The target is a bacterial CBS domain-containing protein. Its site is a largely helical surface where hydrophobic side chains lie alongside polar and charged ones, and the binder is a helical miniprotein of 82 residues.

Target sequence: MDIVDTLSAILNHKKSRAVWTIPPDHMVFEAIQLMSGKNIGALPVVRDTVLVGIVSERDYTRKVILKGRSSRDTPVGDIMTEDLVTADPSMKVLSALQLMTERSIRHLPVVVDEELTGIVSIGDLVRHVISCQAALIDQLKDYVLGPSPR

Starting binder: MSLRERFEKAERLFKRVKNLKFNSKKAKTFKEVLKILLKFIKKQLSSDGGDERFVSAMLDAFFRLYRSFFDDDELFEAFKDD

Predicted starting complex, target first:
């Protein structure tokens, strides 16, 4: 792992080749089931192969639960974020962190020629940085302190 | 400790290293990541905030990153410039 890694490197290391999506006319309940079942925090919303939005657990809390709506009767399209910020696979991890901070977003769809190739979360980026740091720390501890039998 | 108090602690810790120069590209990048995390957390706390679990997780990440590099006196001194 390298600190100059790109989003493509993050996506390749996630081991899941599937990019889970949902149509905008499906109900929020189905989106929540999918997010829970796949252990993911957001879903790209796709209609006819076109990325039209993103829906997240945060959208569910703020736009469905707190508004007293039923997830079984609320279409994903009613609560999804449509003003999308996207990236391409060549974007650097640090640049993505900066973009997500500037735009106050927690999930970033990755596209190539308008085709969705994946999605990264700010947690994914932070975990990557932690992994890079952990490897460096282990190497330095060996150099400075000598090998540890632990 | 409240999220606000934890954030203020994170700010105090970052101030200790904010102006230090480091002799490693990874250490310089790591400091920049900590800076970005603080900005992100501050924005989350200042917004309509209701996602205490998310903010708490981001603070945990900050403290983990900080401790892994800057709390080890031998590592810290090995990377710090004069």
């Amino acid at each position: 792992m390298d600190i100059v890694d790109t989003l493509s490197a993050i996506l390749n290391h996630k081991k899941s080749r599937a990019v889970w999506t949902i149509p905008p006319d499906h109900m929020v309940f189905e989106a929540i089931q999918l997010m829970s079942g796949k252990n993911i925090g957001a879903l790209p919303v796709v209609r006819d192969t076109v990325l039209v939005g993103i829906v997240s657990e945060r959208d569910y809390t703020r736009k469905v639960i707190l508004k007293g709506r039923s997830s079984r009767d609320t279409p994903v399209g009613d609560i999804m974020t449509e003003d999308l910020v996207t990236a391409d696979p060549s974007m650097k991890v640090l640049s993505a962190l900066q973009l997500m901070t500037e735009r106050s977003i927690r999930h970033l769809p990755v596209v190539v020629d308008e085709e969705l190739t994946g999605i990264v979360s700010i947690g994914d980026l932070v975990r990557h940085v932690i992994s890079c740091q952990a490897a460096l720390i282990d190497q330095l501890k060996d150099y400075v302190l000598g090998p540890s039998p632990r | 400790m409240s999220l606000r108090e934890r954030f203020e602690k994170a700010e105090r810790l970052f101030k200790r290293v904010k102006n230090l120069k480091f002799n490693s590209k990874k250490a310089k990048t790591f400091k920049e990541v900590l800076k970005i995390l603080l900005k992100f957390i501050k924005k989350q706390l200042s917004s309509d905030g209701g996602d205490e679990r998310f903010v708490s997780a981001m603070l945990d990440a900050f403290f983990r990153l900080y401790r892994s590099f800057f709390d080890d006196d031998e590592l810290f001194e090995a990377f710090k410039d004069d």

All the structures and binding effects here are computed predictions, not measurements. Every mutation is in the binder, and each trial is compared with the reference, the best design so far.

Binder Phe40, on helix 2, rests against target Met100, Thr101, Ile105 and Ile122. Is Phe40Leu predicted to give a stronger binder, a weaker one, or no change? A weaker one. The variant has no reliable docked position, so its contacts are unknown. Leucine is hydrophobic too, but may be too small to span this patch.

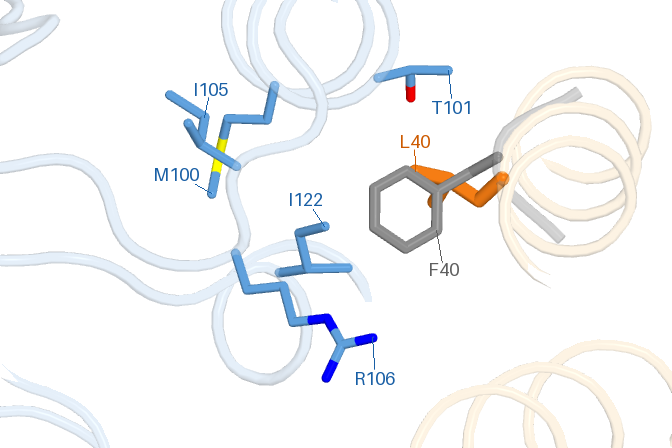
Phe40Leu near target Met100, Thr101, Ile105 and Ile122, with the old side chain gray, the new one orange and target residues blue. Here and below, any dashes link polar atoms that lie close in one sampled model; the discussion ignores those that don't recur across predictions.

Binder Leu37 grazes target Val126, Phe54 lies against target Arg106 and Ile122, and Phe79 meets target Leu140. Is Leu37Trp+Phe54Asp+Phe79Trp predicted to be at least as good as the reference? No, it falls short, and cannot be placed with confidence. A charge beside Ile122 could be costly, as could two bulky tryptophans, but their effects cannot be separated.

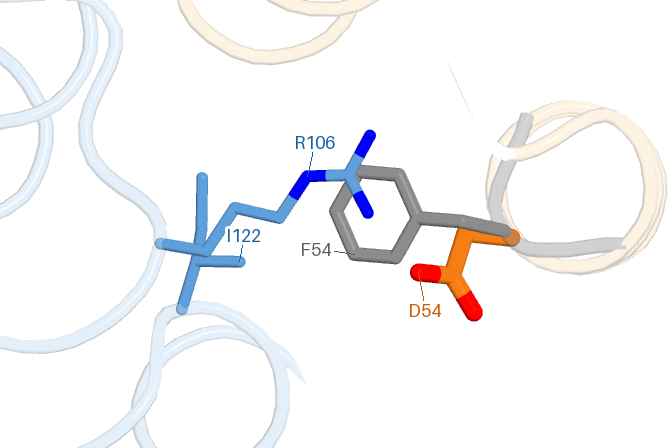
Phe54Asp, overlaid on the earlier pose, with target Arg106 and Ile122.

Phe40Met+Leu65Glu changes the binder's ring beside target Met100 and Ile122, along with a helix 3 leucine touching target Ile130. Should we expect it to keep, gain or lose binding? It is likely to lose binding, and no dependable pose emerges. Losing the ring or putting a carboxylate against a hydrophobic surface could each be responsible.

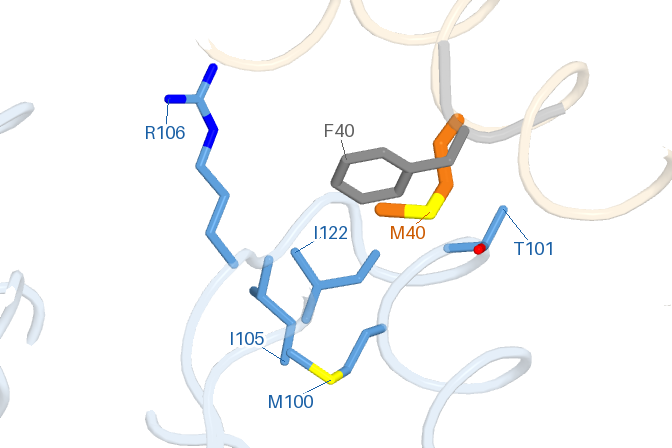
Phe40Met, overlaid on the earlier pose, with target Met100, Thr101, Ile105 and Ile122.

Binder Ile36 contacts target Leu94, Leu97 and Gln98, Gln44 hydrogen-bonds to target Arg106, and Ala57 has no steady partner. Does Ile36Leu+Gln44Glu+Ala57Glu help or harm predicted binding? It helps, and becomes the reference. Leu36 trades target Leu94 for Thr101, Glu44 forms a salt bridge with target Arg106, and binder Leu37 settles onto target Val126. Glu57 still has no partner. Better packing and charge pairing are plausible reasons, though no mutation is isolated.

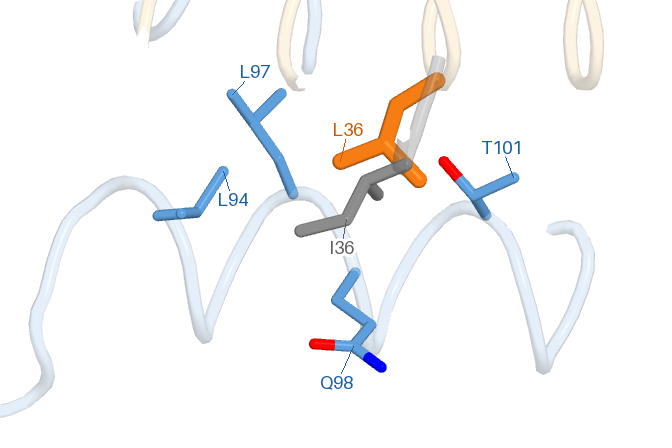
Ile36Leu with target Leu94, Leu97, Gln98 and Thr101.

Binder Lys39 leans on target Thr101, Glu44 pairs with target Arg106, and Ala61 sits against target Val126. Is Lys39His+Glu44Tyr+Ala61Met predicted to be stronger, weaker or unchanged? Weaker. His39 keeps its partner, Tyr44 lies against target Arg106 and hydrogen-bonds to the Ser104 backbone, and Met61 reaches target Gly123, Val126 and Ile130. But the Glu44 salt bridge is gone, and binder Val33 and Phe40 lose contacts. The additions may disturb a better fit.

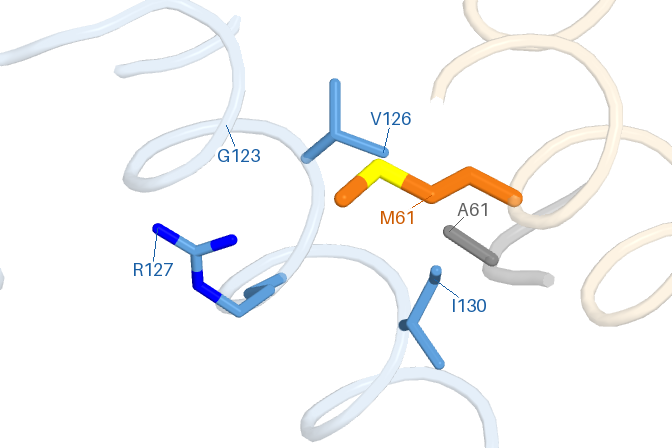
Ala61Met with target Gly123, Val126, Arg127 and Ile130.

Binder Leu36 nestles against target Leu97, Gln98 and Thr101, Arg53 brushes target Asn39, and Phe54 rests on target Arg106. Does Leu36Trp+Arg53Asn+Phe54Tyr measure up to the reference in prediction? No, it falls below it, with no trustworthy docking. Tryptophan may crowd the space leucine filled, although either other mutation could contribute.

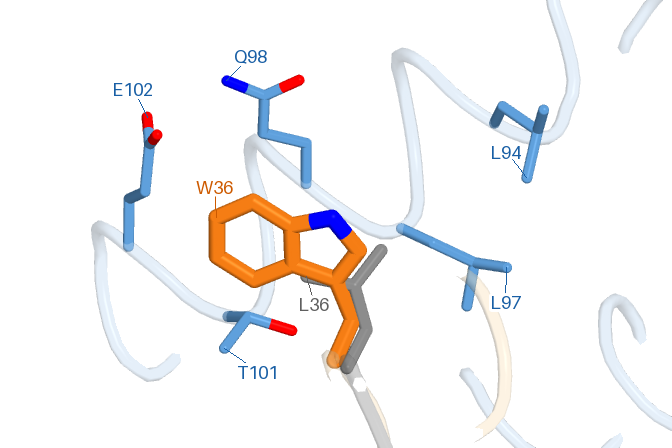
Leu36Trp with target Leu97, Gln98 and Thr101.

In the current reference, binder Phe69 on helix 3 only skims target Gln133 and Ile137. Is Phe69Ser expected to keep, gain or lose binding? It is likely to gain, and is carried forward. Serine just touches target Gln133, and binder Asp72 loses a salt bridge to target Lys141. The contacts do not explain the gain; perhaps the large ring was poorly accommodated.

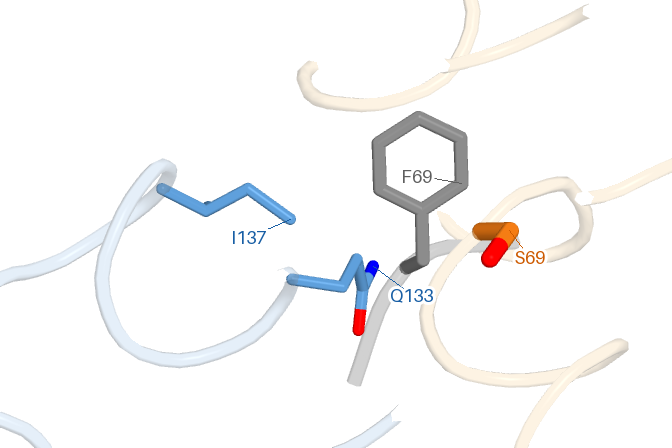
Phe69Ser with target Gln133 and Ile137.

Binder Glu32, on helix 2, lies against target Leu94. Does Glu32Tyr help or harm predicted binding? Neither, really, so the reference stays. Tyrosine hydrogen-bonds to target Gln98 instead, and the exchange seems to be roughly even.

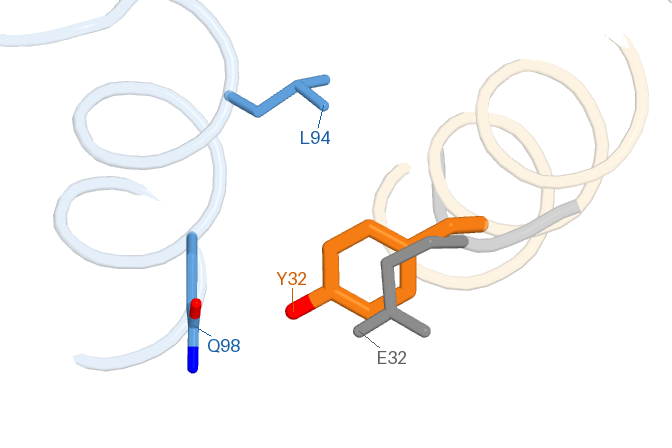
Glu32Tyr with target Leu94 and Gln98.

Binder Leu65 now sits against target Val129. Is Leu65Gly predicted to bind more strongly, more weakly or the same? Far more weakly. Glycine scarcely reaches target Ile130, and binder Phe30 loses contact with target Ile3. Removing the side chain probably leaves a hydrophobic gap, and glycine may also loosen helix 3.

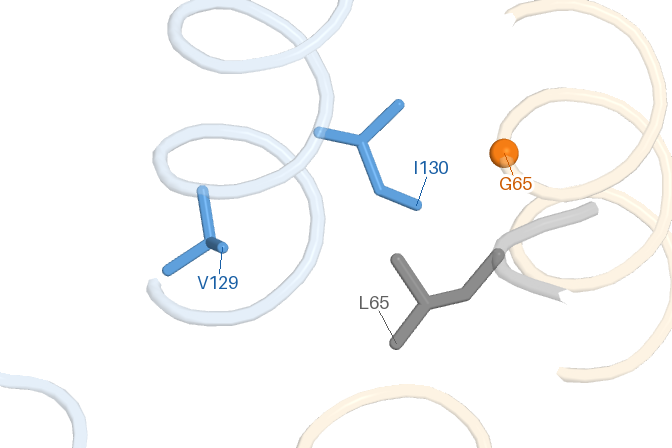
Leu65Gly with target Val129 and Ile130.

Binder Lys43, on helix 2, hydrogen-bonds to the backbone of target Thr101 and Glu102. Is Lys43Thr expected at least to match the reference? No, it falls short. Threonine merely brushes target Ser104. Lysine's long arm can bring a positive charge to backbone carbonyls at the end of a target helix, and threonine presumably cannot reach them.

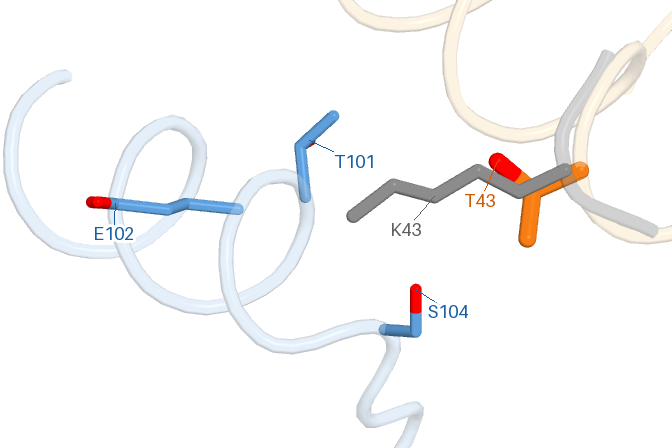
Lys43Thr with target Thr101, Glu102 and Ser104.

Binder Phe30, on helix 2, contacts target Ile3, Val129 and Gln133. Would you expect Phe30Leu to keep, gain or lose binding? It is predicted to gain, and becomes the reference. Leucine retains target Ile3 and Gln133 while giving up Val129. Lost contact hardly explains an improvement, but a smaller hydrophobic side chain may sit with less strain.

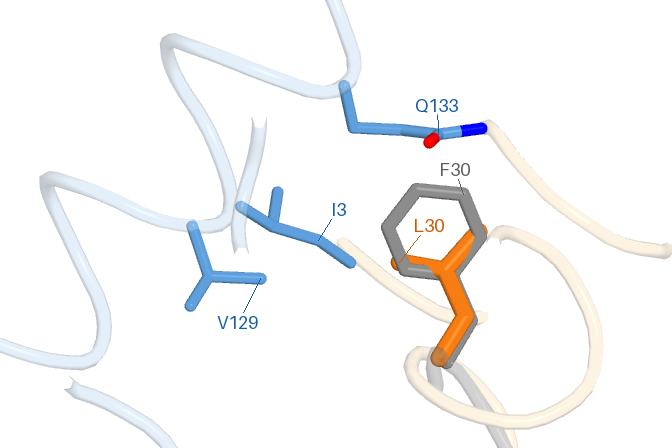
Phe30Leu with target Ile3, Val129 and Gln133.

Binder Leu36 still meets target Leu97, Gln98 and Thr101. Does Leu36Met help or harm predicted binding? It harms it greatly. Methionine keeps the same partners, yet binder Glu32 loses target Leu94, and binder Lys43 loses its bond to the target Glu102 backbone. The longer, unbranched chain may shift how helix 2 lies, so shape appears to matter as well as hydrophobicity.

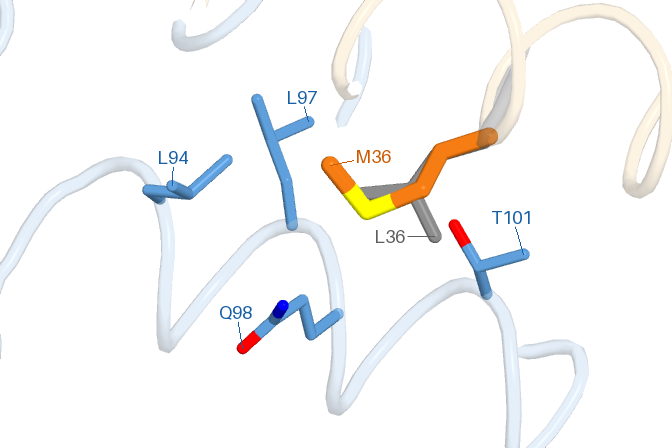
Leu36Met with target Leu94, Leu97, Gln98 and Thr101.

Binder Ala61, on helix 3, lightly touches target Val126 and Ile130. Is Ala61Ile predicted to be stronger, weaker or no different? Much weaker. Isoleucine presses against target Val126, and binder Asp72, Glu74 and Leu75 gain contacts with target Lys141, Leu145 and Leu140, respectively. Those gains cannot explain the loss. Extra bulk may wedge the helix out of place, which would also fit the variant containing Met61.

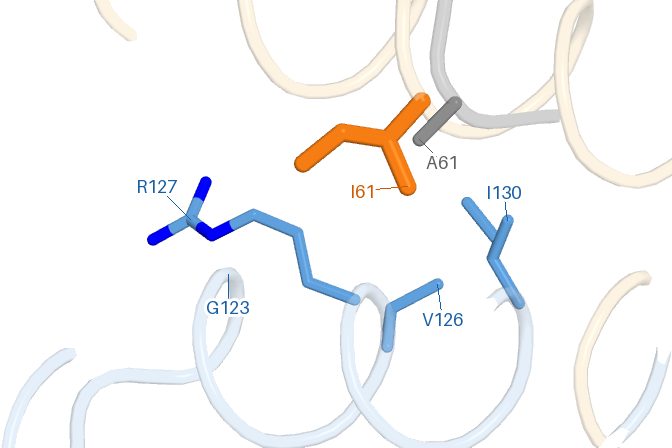
Ala61Ile with target Gly123, Val126, Arg127 and Ile130.

Binder Thr29, on helix 2, rests on target Ile3. Does Thr29Ile clear the bar set by the reference? No, it is predicted to fall far short, and its position on the target becomes uncertain. Isoleucine might seem a natural partner for another isoleucine, but the extra size or missing hydroxyl may be unwelcome. No contacts are available to settle this.

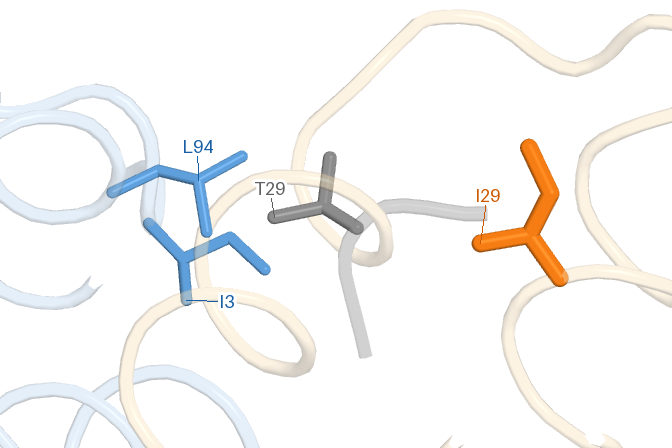
Thr29Ile, overlaid on the earlier pose, with target Ile3 and Leu94.

Binder Lys26 contacts target Leu136, while Ser68 grazes target Gln133 and Ile137. Is Lys26Arg+Ser68Val expected to keep, gain or lose binding? It is likely to gain, and is the new reference. Arginine lies along target Met1, Ile3 and Leu136 and hydrogen-bonds to Gln133. Valine sits against target Gln133 and Ile137, with a backbone hydrogen bond to Gln133. Some contacts elsewhere lapse, but fuller coverage here probably compensates. Neither mutation can be credited alone.

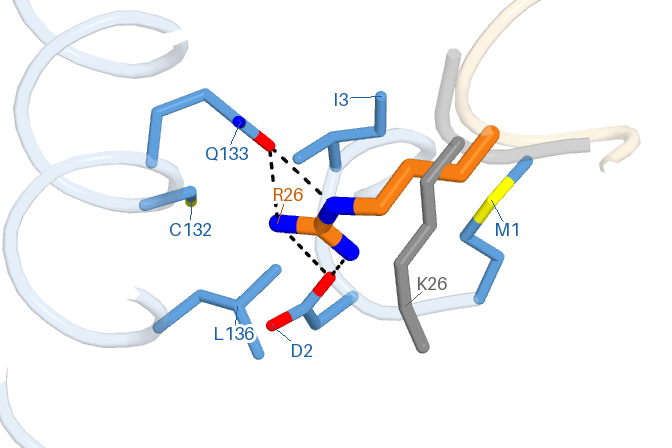
Lys26Arg with target Met1, Ile3, Gln133 and Leu136.

Binder Gly49, in the loop between helices 2 and 3, has no lasting target contact. Does Gly49Asp help or harm predicted binding? Neither to speak of, and it is not kept. Aspartate forms salt bridges with target Arg58 and Arg62, but the cost of shedding water or restricting the loop may cancel the benefit.

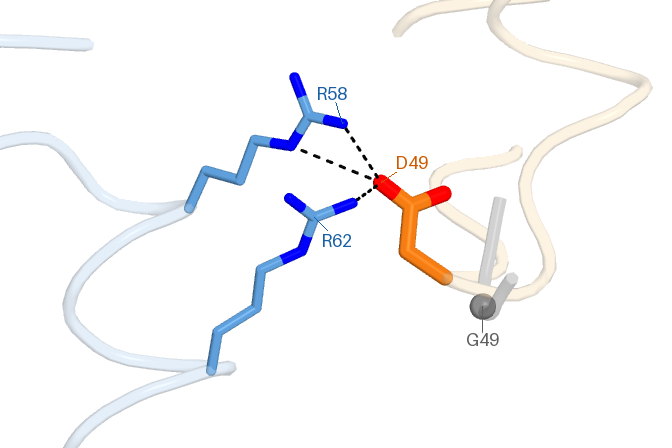
Gly49Asp with target Arg58 and Arg62.

Binder Ser47, in the same loop, just reaches target Arg62. Does Ser47Glu make a stronger predicted binder, a weaker one, or no change? Essentially no change, so the reference stands. Glutamate also pairs with target Arg58 and Arg62. The binder already carries several acids nearby, so another may add little.

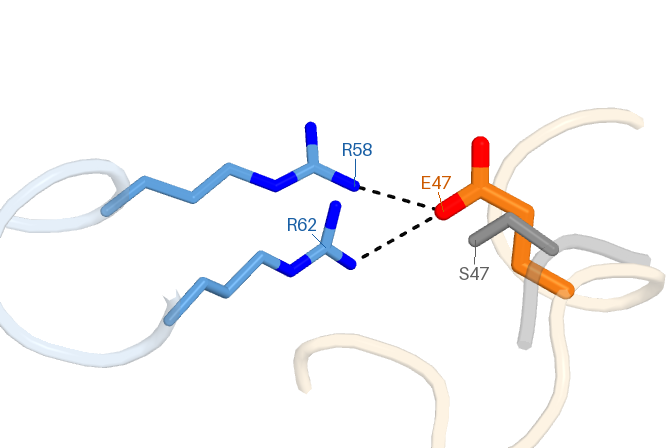
Ser47Glu with target Arg58 and Arg62.

The best design overall carries Lys26Arg+Phe30Leu+Ile36Leu+Gln44Glu+Ala57Glu+Ser68Val+Phe69Ser. It is predicted to bind far better than the starting design, with a confidently modelled interface.

Final binder: MSLRERFEKAERLFKRVKNLKFNSKRAKTLKEVLKLLLKFIKKELSSDGGDERFVSEMLDAFFRLYRVSFDDDELFEAFKDD

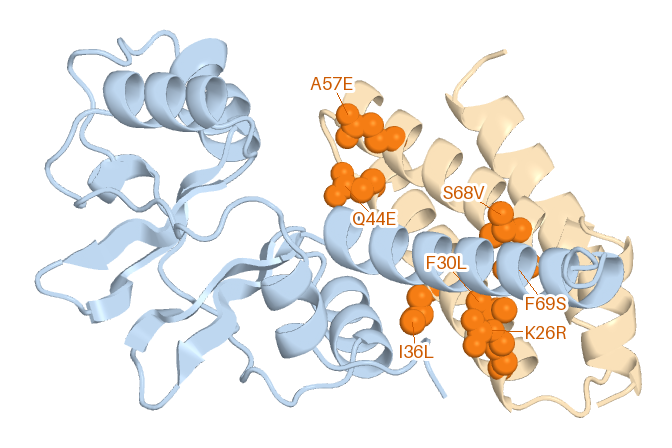
The whole final complex, with the target pale blue, the binder pale orange and side chains that differ from the start as orange spheres.

So what does this target want? The predictions favor closely fitted hydrophobic side chains on binder helices 2 and 3: phenylalanine at 40 over target Met100, Ile105 and Ile122, leucine at 36 against target Leu97, leucine at 30 beside target Ile3, and leucine at 65 on target Val129 and Ile130. They favor small residues at binder positions 61 and 69, and threonine over isoleucine at 29.

Among polar contacts, they favor binder Lys43 reaching the target backbone. Binder Glu44 facing target Arg58 and Arg106, and binder Arg26 and Val68 around target Gln133, also belong to the favored design, though each was tested only in combination.

The predictions argue against shrinking binder positions 40, 43 or 65, enlarging 29 or 61, or treating methionine as a substitute for leucine at 36. Extra acids in the loop bring no clear predicted gain. Throughout, the models favor side chains that fit over those that simply add contacts.